Side-chain replacements in a minibinder against an SMI1/KNR4 family protein

The target is an SMI1/KNR4 family protein from Bacillales.

Target sequence: MHQAGMETLLQLQARLINGQLEVQKEKGYVEVESFTFRSGASPEELARLPKDTPKEIVHFLSVHNGARLYFTPDGGGGFELFSIDDILTYLPIWECPPGFIPIGAGPDGEWLVCESISEGDNRIWTGEFLTYEDPDFERLPVSFDKWLDYLIVAQGTMYWDWFR

Starting binder: SVRETIESAFREALEVIESGGDLEEAAEALQSALLSVYPAAEASDSEDAEEEVELAKRAVRTGDALRIMGRRGLAHIRRFLERR

In silico complex, binder last:
Amino acid sequence: MHQAGMETLLQLQARLINGQLEVQKEKGYVEVESFTFRSGASPEELARLPKDTPKEIVHFLSVHNGARLYFTPDGGGGFELFSIDDILTYLPIWECPPGFIPIGAGPDGEWLVCESISEGDNRIWTGEFLTYEDPDFERLPVSFDKWLDYLIVAQGTMYWDWFR
Amino acid sequence: SVRETIESAFREALEVIESGGDLEEAAEALQSALLSVYPAAEASDSEDAEEEVELAKRAVRTGDALRIMGRRGLAHIRRFLERR
């Protein structure tokens, strides 16, 4: 399985000092941001996932059962990637329809969900929970692995907004 | 009641943060408290069980704003408390 996002994540991890990295922001200033990675899930934990969970997500969880990326040192403002427990907890709470699973949240409170109904091309959807009483989720042109790869290349910026 | 438990958790988190406490710690404690309410509401055989589950879901979503957005999430917690 080709996994450019996991390779890029490993390269990022190698640059961290005490879980932190100086990140150049779009306006040119540098900010220290924090990263947390949980250990990988056991096979028994992975077996709890819905059977249609995309293989890219299963693999990520086998390496990190949850992660926090690009957070300020005081907390907030980053991307949270869910553990298996989080996925199962938030499935009913976010009321994800069949063929979708919750995978995380972004810095402005966006929900990150992933398609889980097709083999090999399960794309990421994003939407703001504050407006979802009549939700307006946007389908991104990337699967989880590409989403992660591009996120790191863009240094934690919501790069999908660049093409609007 | 489910609502009183939820409101108490929100007030406690708000009080900690407004007194200068650690926002991340307060947000995590809030999340833990709210997630413990959801299973109890779901297991209830009360006539109000569906309303309590929906309230618990909204509470968890509201508390998550604090955990994810940081201080920008405080307004959502205050709004929840004002709608008694």

All structures and changes in binding described here are computed, not measured.

The first candidate puts serine in place of binder Glu54 and isoleucine in place of Lys57, and predicted binding moves sharply downward. In the starting design, the first lead, both sit on the third helix: Glu54 near the like-charged target Glu95, and Lys57 pairing with that glutamate while resting on target Ile93. The candidate has no reliable placement, perhaps because losing the salt bridge outweighs any relief of repulsion.

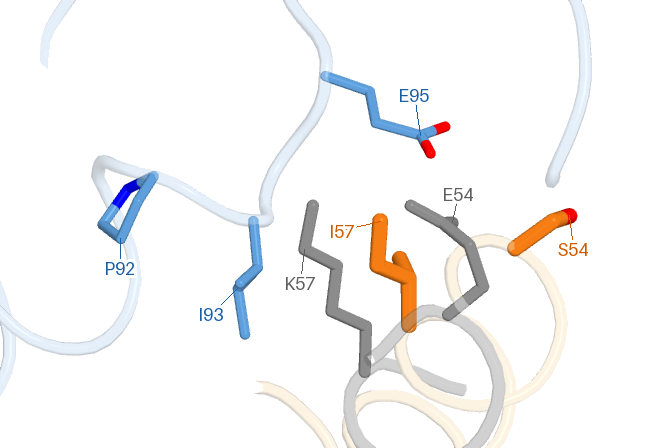
Ile57 and Ser54 near target Pro92, Ile93 and Glu95, with old side chains gray, new ones orange and target residues blue. Dashes in these pictures mark polar contacts in a single prediction; the text follows the consensus of the predictions, so the two can differ.

With tyrosine in place of Ile68 and glutamate in place of Arg83, the modeled complex suggests tighter binding. Ile68, on the third helix, lies against target Glu80 and Ala105 and shares a backbone hydrogen bond with Gly77. Tyrosine loses that bond but keeps the packing and reaches target Gly109, which binder Met69 gives up. Position 83 makes no lasting contact either way, so the ring is the likelier contributor. This becomes the current lead.

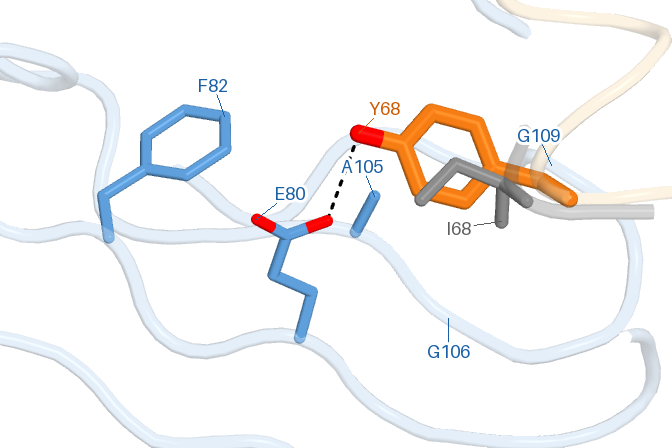
Tyr68 beside target Glu80, Ala105 and Gly109.

The variant with tyrosine in place of both Lys57 and His76 is predicted to bind far worse. Tyrosine cannot renew the salt bridge from Lys57 to target Glu95, and it adds bulk where His76, on the fourth helix, meets target Leu130. No dependable complex emerges to separate these effects.

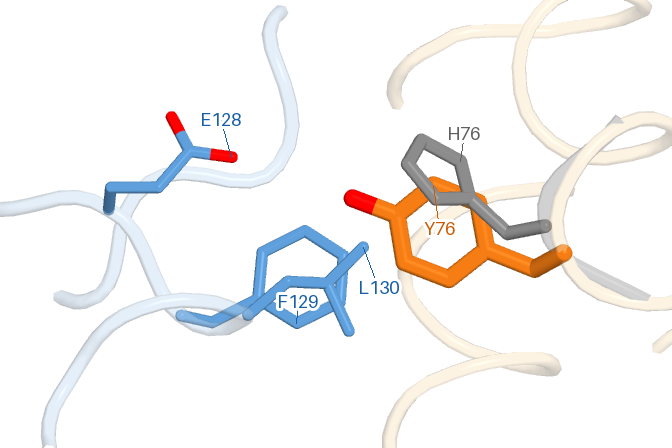
Tyr76 near target Phe129 and Leu130, overlaid on the earlier pose.

The binder with glutamine in place of Glu54 and glutamate in place of Val60 falls far short of the current lead in predicted binding. Val60 nestles against target Tyr90 and Ile93, where burying a carboxylate would probably be costly. The docking is too uncertain to confirm this.

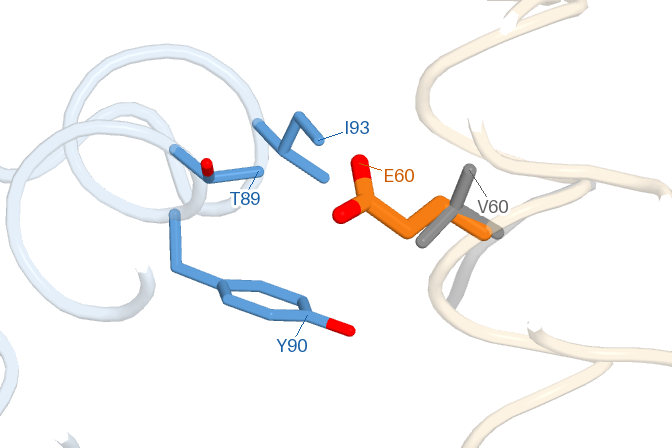
Glu60 near target Tyr90 and Ile93, overlaid on the earlier pose.

Tyrosine in place of Lys57, with isoleucine in place of Thr62, leaves a much weaker predicted binder. Thr62 only grazes target Leu130, so the lost pairing with target Glu95 is the more obvious suspect, though no trustworthy pose results.

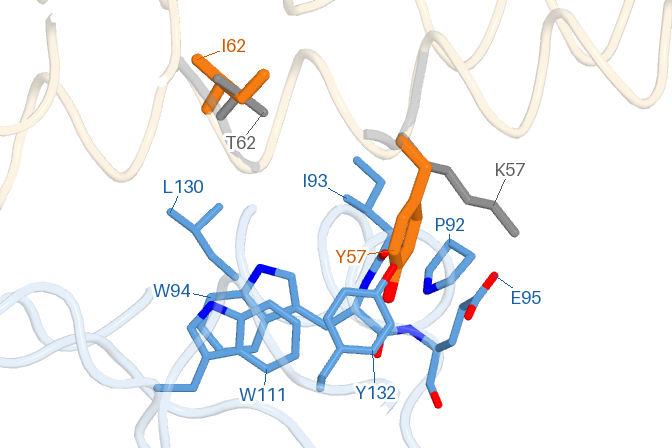
Tyr57 and Ile62 near target Ile93, Glu95 and Leu130, overlaid on the earlier pose.

For lysine in place of Tyr38 and phenylalanine in place of Arg61, predicted binding heads steeply down. Tyr38, on the second helix, covers target Pro92 and Ile93, while Arg61 hydrogen-bonds to the Ile93 backbone and leans on target Trp94 and Trp111. Lysine is a poor substitute for a flat ring, and phenylalanine has no side-chain donor, so either could explain the unsettled docking.

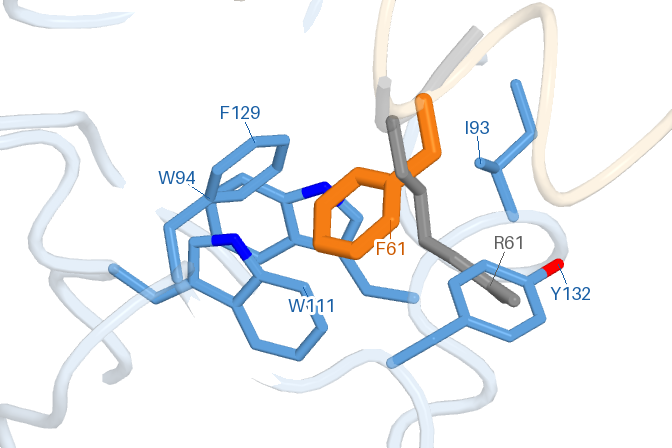
Phe61 near target Ile93, Trp94 and Trp111.

Modeling suggests that methionine in place of Lys57 and phenylalanine in place of His76 greatly loosen binding, leaving no clear pose. Methionine resembles lysine in reach but has no charge to offer target Glu95. Phenylalanine could suit target Leu130, yet lacks the polar nitrogens of histidine.

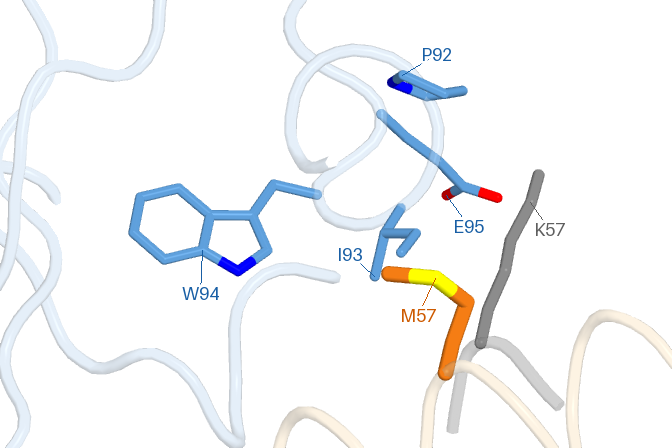
Met57 near target Ile93 and Glu95, overlaid on the earlier pose.

A variant carrying proline in place of Leu35 and serine in place of Thr62 is expected to bind far worse, and its placement is unresolved. The original residues only brush the target, Leu35 at Thr89 and Ile93, and Thr62 at Leu130. Proline may instead distort the binder's second helix.

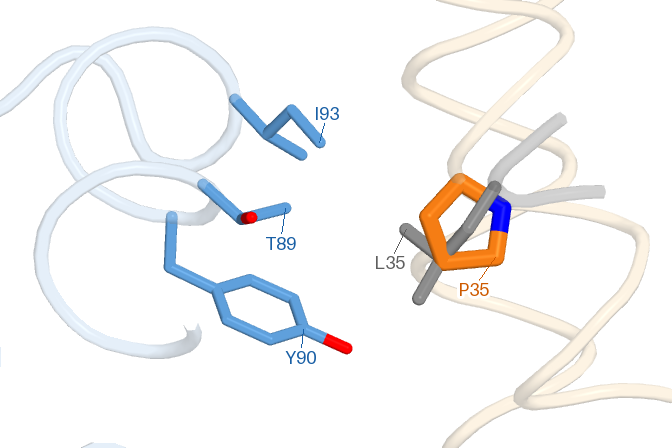
Pro35 near target Thr89, Tyr90 and Ile93.

The binder with lysine in place of Glu54 and tryptophan in place of Arg61 is predicted to outbind the current lead. Lys54 makes no persistent contact but removes a negative charge near target Glu95. Trp61 retains the hydrogen bond to the target Ile93 backbone and the packing on Trp111, while exchanging Trp94 for Phe129. Its indole plausibly suits this aromatic patch by combining a broad face with a donor. Elsewhere, binder Leu35 settles on target Thr89, Met69 regains Gly109, and Tyr68 forms a backbone hydrogen bond with Gly78. Both replacements are carried forward, with the credit undivided.

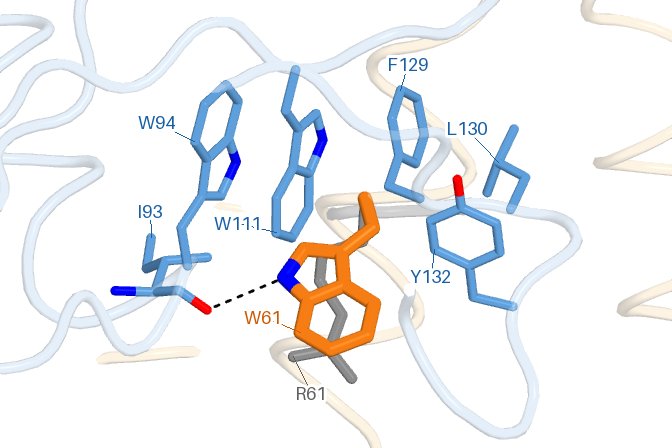
Trp61 beside target Ile93, Trp111 and Phe129.

Aspartate in place of Glu24 and tyrosine in place of Leu35 make for a far weaker binder in the prediction, with no firm pose. On the second helix, the shorter acid may fall short of target Arg68, which Glu24 only just reaches, and tyrosine may crowd target Thr89.

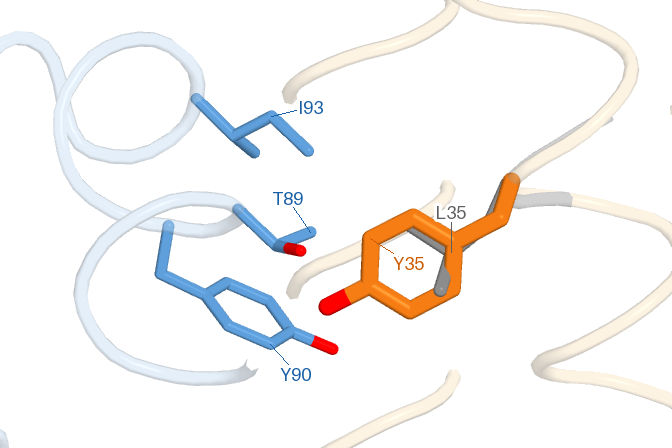
Tyr35 near target Thr89, Tyr90 and Ile93, overlaid on the earlier pose.

With leucine in place of Glu24 and glutamine in place of Arg72, the computed direction of binding is downward. Arg72, on the fourth helix, forms a salt bridge with target Asp108 and a hydrogen bond to the Pro107 backbone. The shorter, neutral glutamine keeps neither, which probably accounts for the decline. Leu24 merely skims target Arg68 and Gly75, and new packing of binder Tyr68 on target Gly109 does not make up the loss.

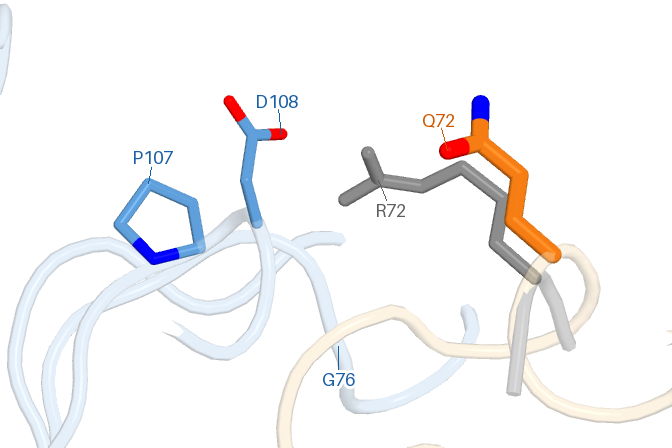
Gln72 near target Pro107 and Asp108.

The model indicates much looser binding with histidine in place of Tyr68 and glutamate in place of Arg71, and offers no credible arrangement. The original residues hydrogen-bond through their backbones to target Gly78 and Gly75, respectively. A smaller, more polar ring may cover target Ala105 poorly, and Glu71 could bring negative charge toward target Asp74.

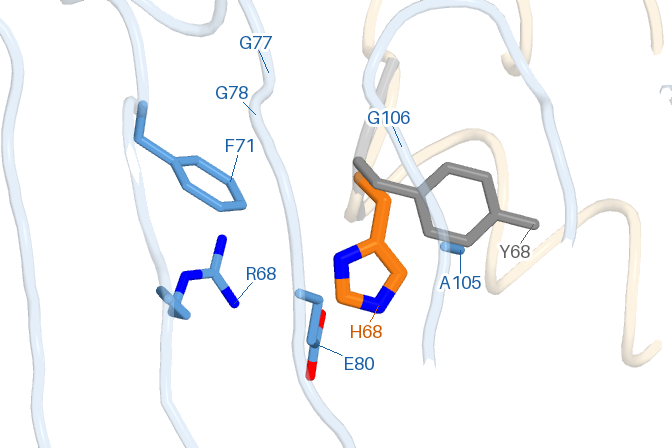
His68 near target Glu80 and Ala105, overlaid on the earlier pose.

The variant with glutamate in place of Leu35 and phenylalanine in place of His76 binds far worse in the prediction. A charge replaces the nonpolar contact with target Thr89, and the ring facing target Leu130 loses its polarity. Without a convincing pose, neither can be singled out.

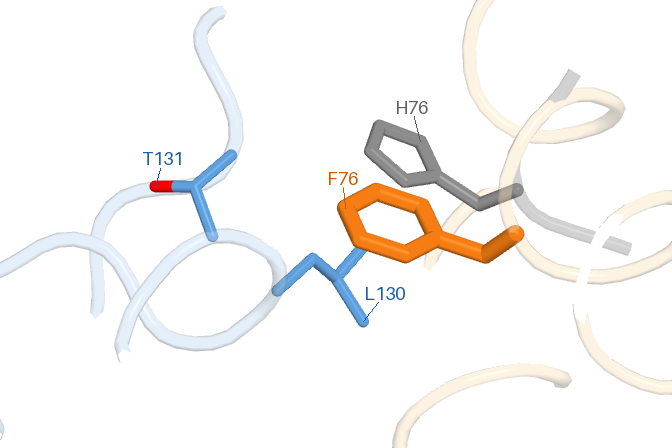
Phe76 near target Leu130 and Thr131, overlaid on the earlier pose.

With arginine in place of Gly70 and leucine in place of Arg71, the binder is predicted to trail the current lead by a wide margin. Gly70 lies in the turn before the fourth helix, lightly touching target Gly75, Gly76 and Gly77. A large side chain may disrupt the turn and the neighboring backbone bond to Gly75, although the complex is too uncertain to tell.

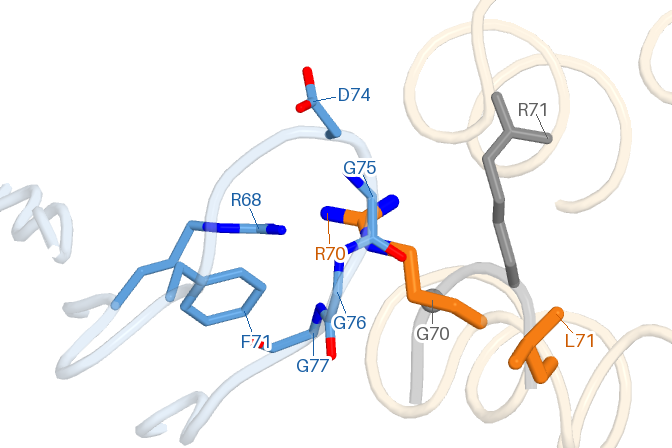
Arg70 and Leu71 near target Asp74 through Gly77, overlaid on the earlier pose.

Aspartate in place of Lys57 and threonine in place of Arg71 leave predicted binding much weaker and the pose undefined. Aspartate would repel target Glu95 where lysine attracts it. Arg71 bonds through its backbone, so the contacts say little about the effect of threonine.

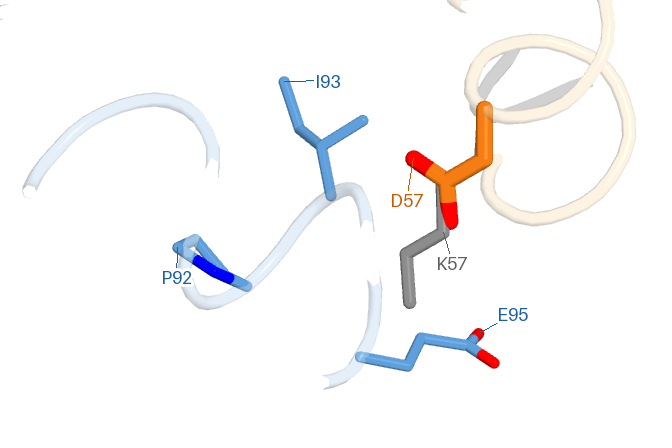
Asp57 near target Ile93 and Glu95, overlaid on the earlier pose.

For leucine in place of Ala65 and glutamine in place of Arg67, computed binding drops steeply. On the third helix, Arg67 pairs with target Glu80 despite the nearby target Arg68, and Ala65 lies just within reach of target Leu130. Either the lost salt bridge or the added bulk might explain the lack of a reliable complex.

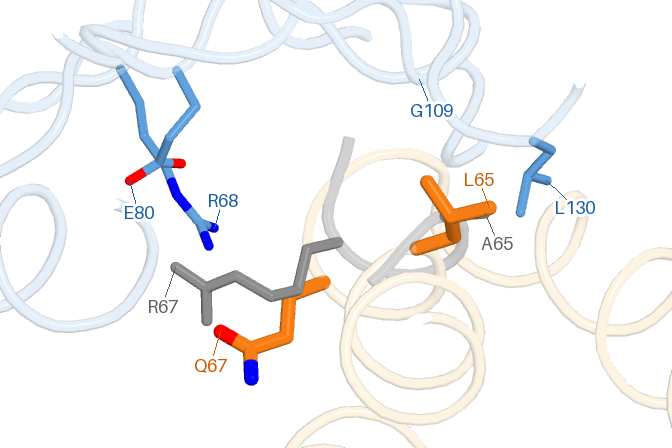
Gln67 and Leu65 near target Arg68, Glu80 and Leu130.

The modeled complex suggests that arginine in place of Pro39 and phenylalanine in place of Tyr68 tighten binding. Phe68 keeps target Ala105, adds Phe82 and Gly109, and shifts its backbone bond from Gly78 to Gly77, so a ring without the hydroxyl may fit this largely nonpolar spot better. Arg39 only glances off target Thr89, but removing a proline with no steady contact could still stabilize the second helix. Binder Arg67 gains a hydrogen bond to target Tyr90, while Val60 loses its packing there and Arg71 its bond to Gly75. This candidate becomes the current lead.

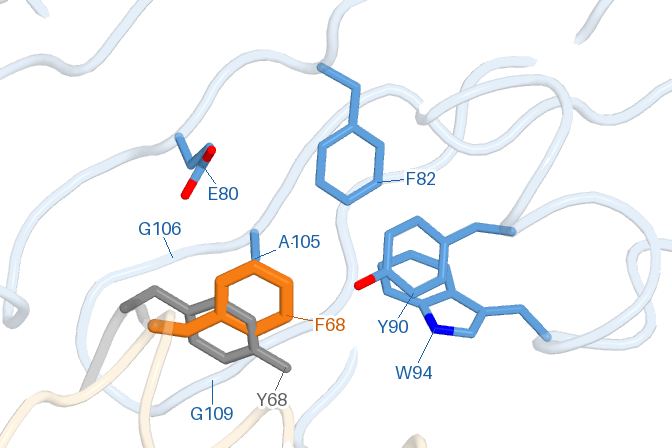
Phe68 beside target Phe82, Ala105 and Gly109.

The variant with arginine in place of Trp61 and phenylalanine in place of Met69 is predicted to bind worse. Arg61 keeps the bond to target Ile93 but trades Phe129 for Trp94. Phe69 extends beyond target Asp108 to Pro107, Gly109 and Phe129, and binder Lys57 gains a hydrogen bond to the target Pro92 backbone, yet binder Phe68 loses Gly109. Giving up the indole or crowding the neighboring ring may outweigh the new contacts.

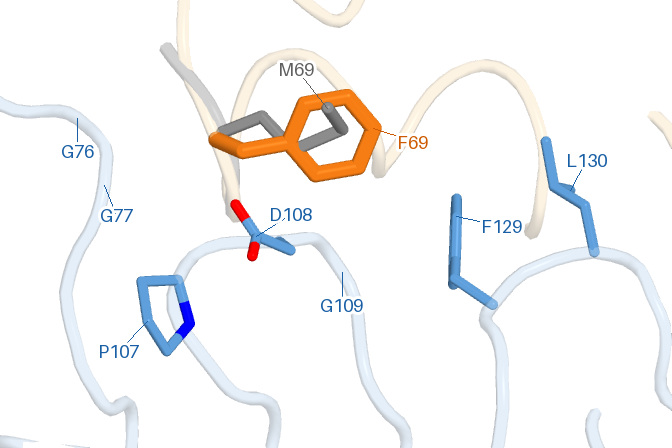
Phe69 beside target Pro107, Asp108, Gly109 and Phe129.

The current lead therefore finishes best, with a confidently modeled interface and far better predicted binding than the start. It carries Arg39, Lys54, Trp61, Phe68 and Glu83.

Final binder: SVRETIESAFREALEVIESGGDLEEAAEALQSALLSVYRAAEASDSEDAEEEVKLAKRAVWTGDALRFMGRRGLAHIRRFLEER

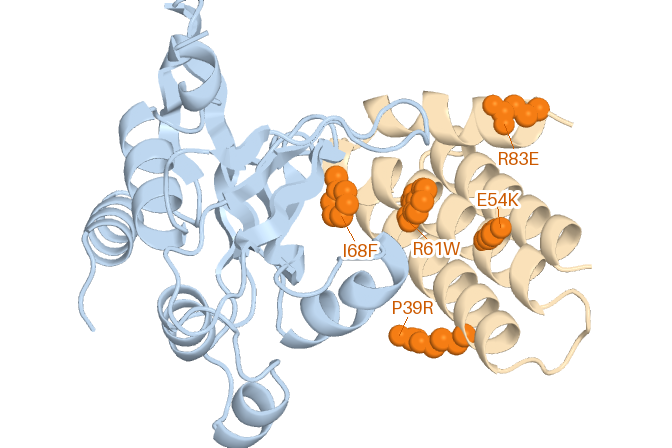
The final complex, with the target pale blue, the binder pale orange and side chains that differ from the start as orange spheres.

The predictions favor a third helix that presents tryptophan at 61 to target Ile93, Trp111 and Phe129, and phenylalanine at 68 to target Phe82, Ala105 and Gly109. They favor positive side chains opposite the target's acids: Lys57 for Glu95, Arg67 for Glu80 and Asp86, and Arg72 for Asp108. In support, binder Leu35, Tyr38 and Val60 pack on target Thr89 or Ile93, Gln31 and Asp64 hydrogen-bond to Tyr90, Glu24 pairs with Arg68, Arg58 meets Tyr132, and His76 rests on Leu130. They disfavor removing the positive charges at 57, 67 or 72, placing charges at packing positions 35, 38 or 60, introducing a helical proline, and disturbing the Gly70 turn. Because replacements come in pairs, each single-position preference remains an inference.